Student: The target is the protein FliS from Bacillota, with this sequence: MSETSKSYLTDEERTALSNASGAELTLLLYNQLIKLAGLEKDYIAAKDNENAKNCSDQIVKLLDYFISSLDNQYDTAKDFERMYVYLKGRAIEAESMILGNDSFGASSILNEIIRHITSIRDTWSKVMAASA

The starting nanobody, numbered sequentially along its chain, is: QVQLQESGGGLVQAGGSLRLSCAASRSSSRILKINWYRQPPGMQRELVATISDSGATNYADSVKGRFTISRDRARNTVYLQMNSLKPEDTGVYYCNAFAINLEGVDLDFYWGQGTQVTVSS

Structure prediction before any mutation:
């Protein structure tokens, strides 16, 4: 029942995702990734492994999307790619830890993912504000 | 959700060209990326080209320089222009969308029915 665990968007967030383009969409997707990681920690604490795994799967899908959106003509894109690939591997590892009942290990990984994605998002938000 | 309808496939001689179309319609979802895959006879489905919401494109090495993916945002349609076709380009071509459900954070892939491309020598 993967769908029933998942209506986490506010009306404001739903409208923003529907209408955003370019850099705004990317910013909103970083926010959704952070939200998913936070929800996963809550599901781990509640011993809800099925919903925790679903959050991991969604995080991996978002990271793959970010990787596929990079303009690989630029060396800076390779640095972002390395970070996204690293975080993708960590999300898969967290999923494995949940299945192995290592709740603390999984939550520690999710904190790491939140830290890195928050840093990237904040940088992205500053670049957007400077370009407006 | 997302519905995709491919068109433009057919029989063409080696060296020829075809343009595939993928018309997308959606309800309660935002499309983040459109992909073209192909499935050669007796082989696994493989990624051919991708176009993201930002307009960034990527191509499989086997089609670079010959295929071009493009988008008409007003018509919600993505095209695959296939030039200099070779017999090894033969297969079923599928349009594929990666989308987010606006009523949740449910990210998923959606597939069209496929269109046959046959390149004769």
């Amino acid at each position: 029942m993967s769908e029933t665990s998942k209506s986490y968007l506010t009306d404001e967030e739903r409208t923003a995702l529907s209408n955003a383009s370019g850099a705004e969409l990317t910013l909103l997707l970083y926010n959704q990734l952070i939200k998913l990681a936070g929800l996963e920690k809550d599901y781990i604490a509640a011993k809800d492994n099925e919903n925790a795994k679903n959050c991991s799967d969604q995080i991996v899908k978002l990271l793959d999307y970010f990787i596929s959106s990079l303009d690989n003509q630029y060396d800076t894109a390779k640095d972002f790619e390395r970070m996204y690939v690293y975080l993708k591997g960590r999300a898969i590892e967290a999923e494995s830890m949940i299945l192995g009942n290592d709740s603390f290990g999984a939550s520690s990984i999710l904190n790491e993912i939140i830290r890195h994605i928050t840093s990237i998002r904040d940088t992205w938000s500053k670049v957007m504000a400077a370009s407006a | 959700q997302v519905q995709l309808q491919e068109s433009g496939g057919g029989l063409v001689q080696a060296g020829g060209s075809l343009r595939l179309s993928c018309a997308a319609s959606r309800s309660s979802s935002r499309i983040l990326k459109i992909n073209w895959y192909r499935q050669p006879p007796g082989m696994q489905r493989e990624l051919v080209a991708t176009i993201s919401d930002s307009g960034a494109t990527n191509y499989a090495d086997s089609v670079k320089g010959r295929f071009t993916i493009s988008r008409d945002r007003a018509r919600n349609t993505v095209y695959l222009q296939m030039n200099s076709l070779k017999p090894e380009d033969t297969g079923v071509y599928y349009c594929n969308a990666f989308a987010i459900n606006l009523e949740g954070v449910d990210l998923d892939f959606y597939w069209g029915q496929g269109t046959q491309v046959t390149v004769s020598s």

Tutor: All structures and effects here come from computational prediction, and none has been confirmed by experiment.

Student: The first round makes F98E in the nanobody's CDR3. What happens?

Tutor: It is computed to be strongly unfavorable. Phe98 rests against the target's Lys61 and Tyr65, whereas with Glu98 no reliable binding pose emerges. Glutamate could in principle pair with lysine, but this spot probably needs a broad nonpolar ring. The starting design remains the reference, meaning the best so far.

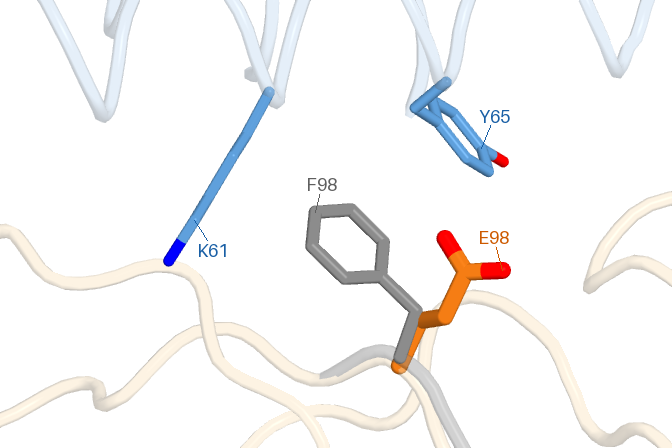
F98E beside target Lys61 and Tyr65, with the old side chain gray, the new one orange and target residues blue. The close-ups each come from a single predicted structure, whose polar contacts are dashed; the text follows the consensus of the predictions, so the two can differ.

Student: How about A56I and N58K, both in CDR2?

Tutor: The pair is superior by the score and becomes the reference. Ala56 only grazes target Ser69, while the larger Ile56 packs against Ser69 and Asp71. Asn58 hardly reaches target Ser68; Lys58 lies against it and hydrogen bonds to the backbone of Ile67 and Leu70. Longer side chains seem to bridge a gap here, though the credit can't be divided between them.

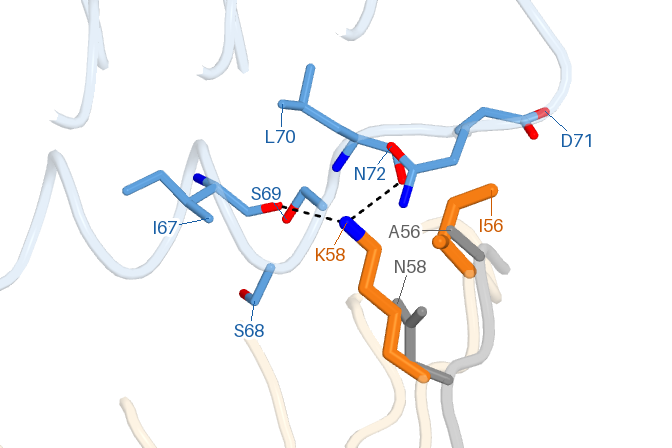
N58K and A56I near target Ile67, Ser68, Ser69, Leu70 and Asp71.

Student: What does L107I do in CDR3?

Tutor: It is inferior by the score, so Leu107 stays. Isoleucine keeps the contact with target Leu62 and a backbone hydrogen bond with Gln58, but loses the packing on Gln58 and the backbone bond with Lys61. The two are the same size, so branching nearer the backbone probably fits less well.

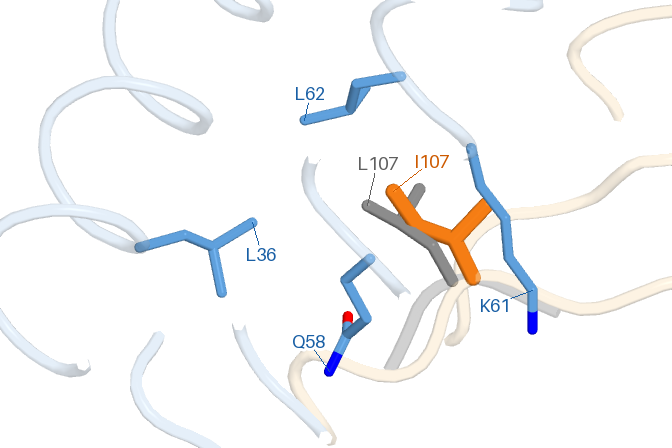
L107I with target Leu36, Gln58, Lys61 and Leu62.

Student: And next door, D106Y?

Tutor: The score is essentially unchanged, and so is the reference. Asp106 skims the target's Asn54 and Gln58, and Tyr106 skims only Gln58. The ring finds no surface to settle on.

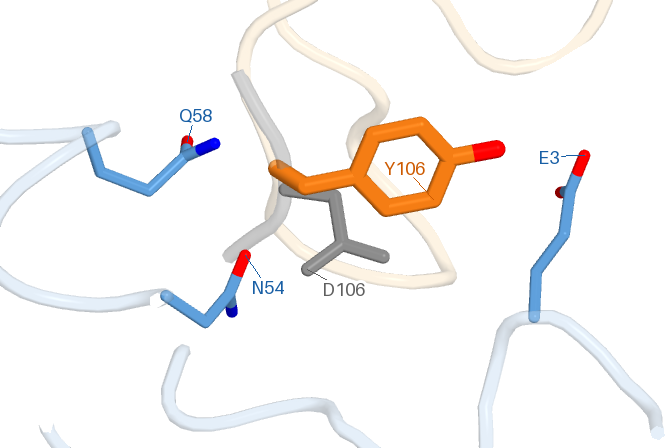
D106Y near target Asn54 and Gln58.

Student: The next round combines D53T in CDR2 with L102H and G104I in CDR3.

Tutor: That set is computed to be unfavorable and is dropped. Thr53 packs on target Leu25 just as Asp53 does, and Ile104 adds contact with target Ser5, Lys6 and Ser7. His102 touches target Leu17 and Ser18 but lacks Leu102's packing and backbone hydrogen bond with Arg14. That loss may matter, though no substitution is isolated.

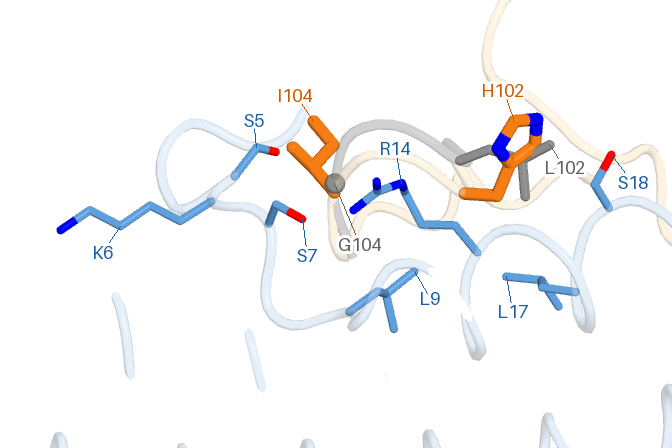
L102H and G104I with target Ser5, Lys6, Ser7, Arg14, Leu17 and Ser18.

Student: What about L32S in CDR1, together with I56L and L102A?

Tutor: By the score this is inferior, and the reference stands. Leu32 sits against the target's hydrophobic Leu25, Leu29 and Tyr65, which small, polar Ser32 scarcely reaches. Leu56 loses Ile56's hold on target Ser69 and Asp71, and Ala102 only brushes Arg14. The pose also shifts, and the nanobody's Lys33 and Lys58 lose their hydrogen bonds to Ser68 and Ile67, respectively. Weaker packing at several places is a plausible cause.

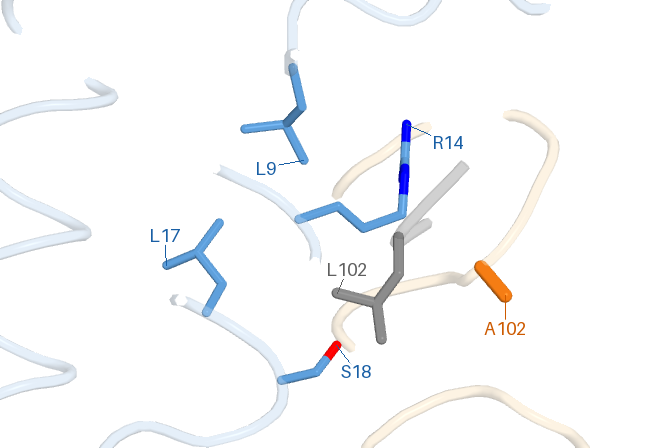
L102A near target Arg14, Leu17 and Ser18.

Student: How do E103D, V105M and F109H fare in CDR3?

Tutor: They come out about even and aren't kept. Val105 packs on target Tyr8, and Met105 extends that to Leu9, Gln32 and Leu36. Meanwhile His109 gives up Phe109's contact with target Lys61, and position 103 stays peripheral. Gains and losses may cancel, or all may be minor.

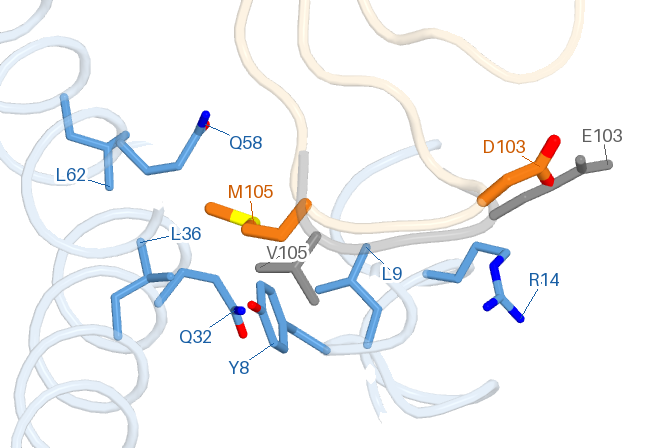
V105M and E103D with target Tyr8, Leu9, Arg14, Gln32 and Leu36.

Student: And L107F on its own?

Tutor: This substitution is computed to be favorable, making a new reference. Phe107 keeps the contact with target Leu62 and the backbone hydrogen bond with Gln58, and now reaches Leu29 and Leu36. The ring probably fills this leucine-lined patch more completely. Like isoleucine, it loses the backbone bond with Lys61, so that bond appears dispensable.

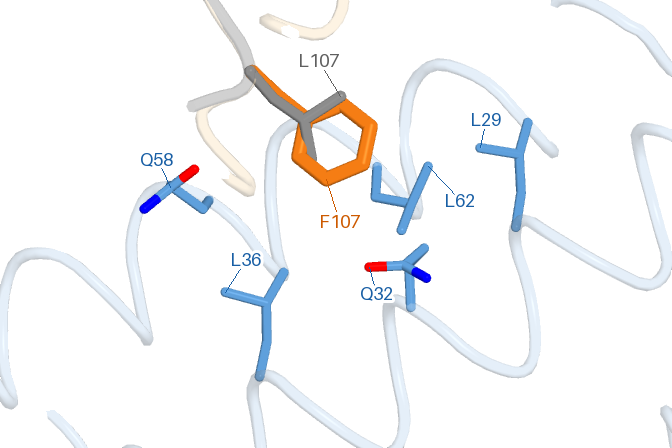
L107F among target Leu29, Leu36, Gln58 and Leu62.

Student: Now K33E in CDR1, with V105E and D106L in CDR3?

Tutor: The combination is superior by the score, and all three are carried forward. Glu33 packs on target Tyr65 and hydrogen bonds to Ser68, as Lys33 does, despite the reversed charge. Glu105 loses valine's contact with target Tyr8, but Leu106 takes up Tyr8, Leu9 and Leu36, where Asp106 merely grazes Gln58. This hydrophobic packing is a plausible source of the gain, although the round doesn't isolate it, and the earlier tyrosine shows that bulk alone at 106 isn't enough.

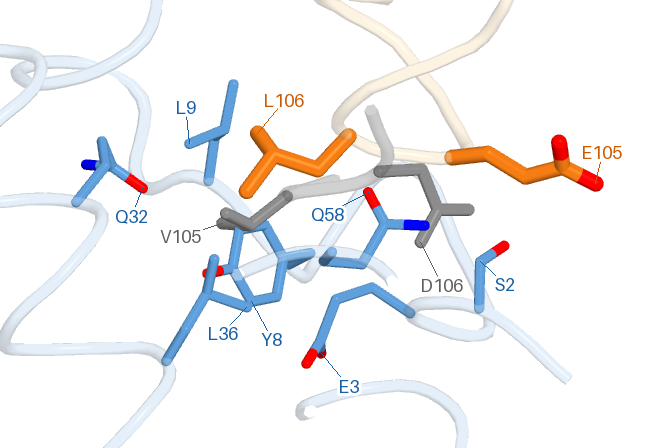
D106L and V105E with target Tyr8, Leu9, Leu36 and Gln58.

Student: What comes of G104I and D108A, further changes in CDR3?

Tutor: They are computed to be neutral, so the reference holds. Gly104 and Asp108 only brush target Ser5 and Lys61, respectively, and neither replacement makes a lasting contact. Asp108 forms a salt bridge with Lys61 in the starting design, but its charge seems unnecessary by now. Elsewhere, the nanobody's Leu106 slips off Leu9 and Leu36, while its Leu32 and Phe98 pick up Leu25 and Leu62.

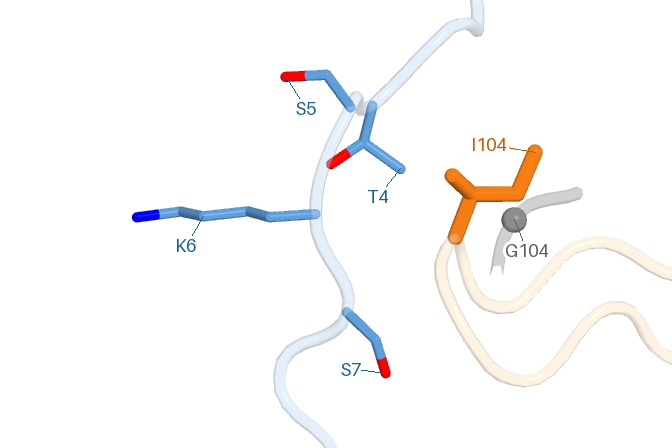
G104I near target Thr4, Ser5, Lys6 and Ser7.

Student: Then L102R, E103N and F107W?

Tutor: The score shows no real difference, and they aren't adopted. Trp107 keeps target Leu29 and Leu62, adds Leu17, and both packs on and hydrogen bonds to Gln32. However, Arg102 loses most of leucine's contact with target Arg14 and Ser18, Asn103 has no stable partner, and the nanobody's Leu106 leaves Leu9 and Leu36. The site seems to accommodate a larger ring, whose own effect can't be separated.

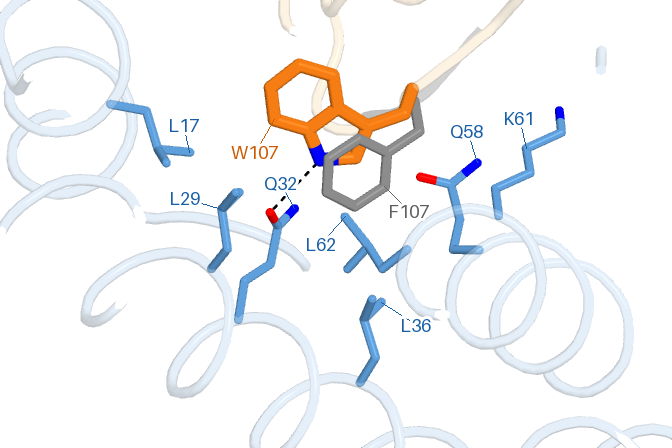
F107W with target Leu17, Leu29, Gln32, Gln58 and Leu62.

Student: What if both glutamates are shortened, with E103D and E105D?

Tutor: The result is level with the reference, which stays. Asp103 forms a salt bridge with target Arg14, which Glu103 hardly reaches, and Asp105 makes only glancing contact with Tyr8. The new ion pair brings no evident gain, perhaps because water competes for both charges.

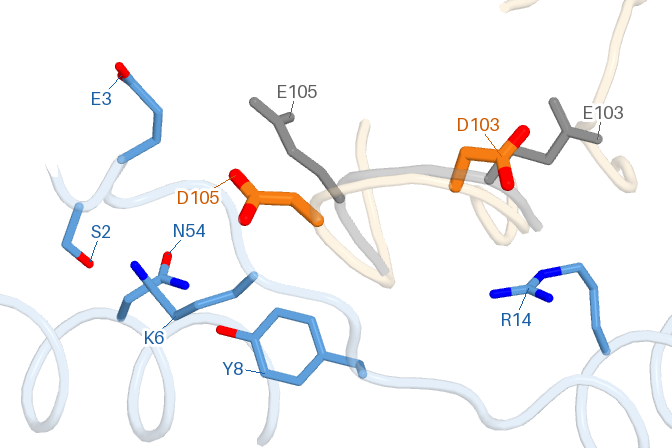
E103D and E105D near target Tyr8 and Arg14.

Student: And F109H by itself?

Tutor: It is computed to make little difference, and Phe109 is retained. Histidine again loses the packing on target Lys61, so that contact probably contributes little. Phe98 touches the same lysine yet is sensitive to substitution, which shows that contacts alone don't reveal importance.

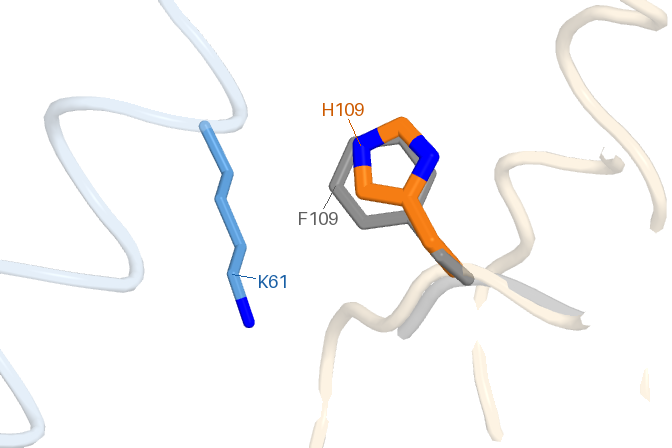
F109H beside target Lys61.

Student: How does a round with D53T, I56F and F107S turn out?

Tutor: It is inferior by the score and is set aside. Thr53, like Asp53, now only skims target Leu25 and Tyr65. Phe56 spreads across target Ser68 to Asp71, but the nanobody's Lys58 loses its hydrogen bonds to the backbone of Ser68 and Leu70. Ser107 gives up phenylalanine's contacts with target Leu29, Gln58 and Leu62. Vacating that patch is a likely cost, given the single substitutions at 107, though CDR2 may share the blame.

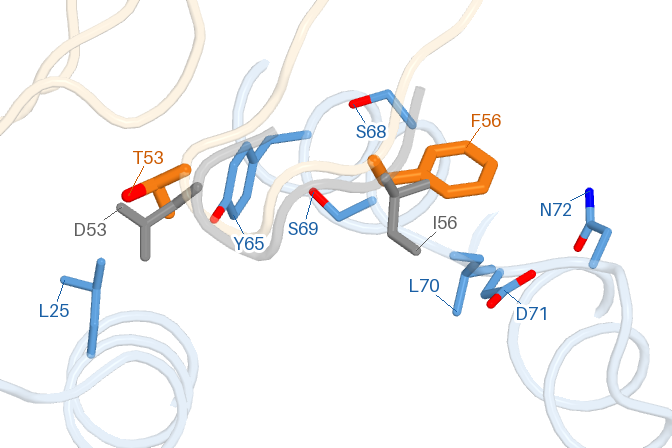
I56F and D53T with target Leu25, Tyr65, Ser68, Ser69, Leu70 and Asp71.

Student: What about T57I in CDR2?

Tutor: The score stays about the same, and Thr57 remains. Neither side chain makes a persistent contact with FliS, even though both neighbors do.

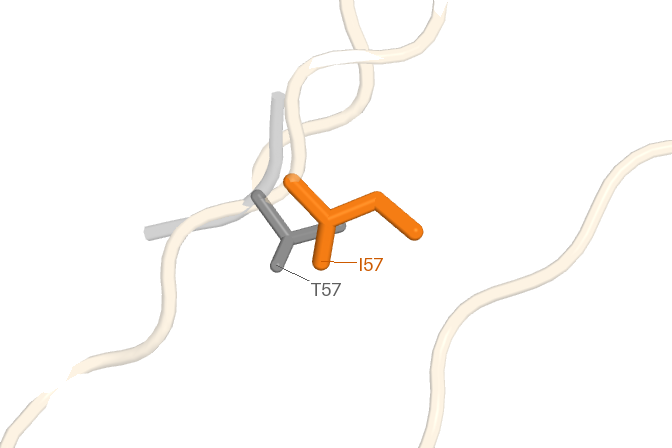
T57I, with no target residue close enough to be drawn.

Student: Which design is best overall?

Tutor: The one carrying K33E, A56I, N58K, V105E, D106L and L107F. It is far superior to the start by the score, and its interface is predicted with confidence.

Its sequence is: QVQLQESGGGLVQAGGSLRLSCAASRSSSRILEINWYRQPPGMQRELVATISDSGITKYADSVKGRFTISRDRARNTVYLQMNSLKPEDTGVYYCNAFAINLEGELFDFYWGQGTQVTVSS

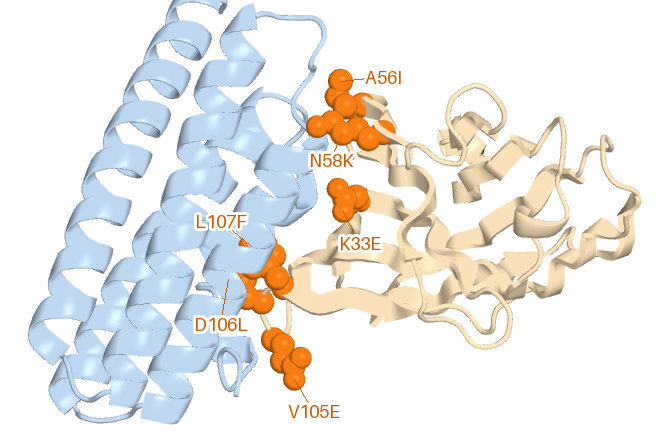
The whole final complex, with the target pale blue, the nanobody pale orange and side chains that differ from the start as orange spheres.

Student: So what does FliS want from a binder?

Tutor: The predictions favor nonpolar side chains from CDR3 on its helices. The clearest evidence is for phenylalanine at nanobody position 98, against target Lys61 and Tyr65, and an aromatic ring at 107, against target Leu29 and Leu62. Combined substitutions also support Leu106 near target Tyr8, Leu9 and Leu36, and Ile56 with Lys58 along the target stretch from Ile67 to Asp71.

The favored design also retains Leu32 on target Tyr65 and Leu102 on target Arg14 and Ser18. Its Arg30, never varied, hydrogen bonds to the backbone of target Leu17 and Ala20. Position 33 bonds to target Ser68 with either charge, while 57, 103, 108 and 109 look tolerant of the changes tried.

The predictions argue against glutamate at 98 and isoleucine at 107 and, less directly, against small residues at 32, 102 or 107. Extra contacts or a salt bridge at the rim bring no evident gain in predicted binding, so filling the hydrophobic patches comes first.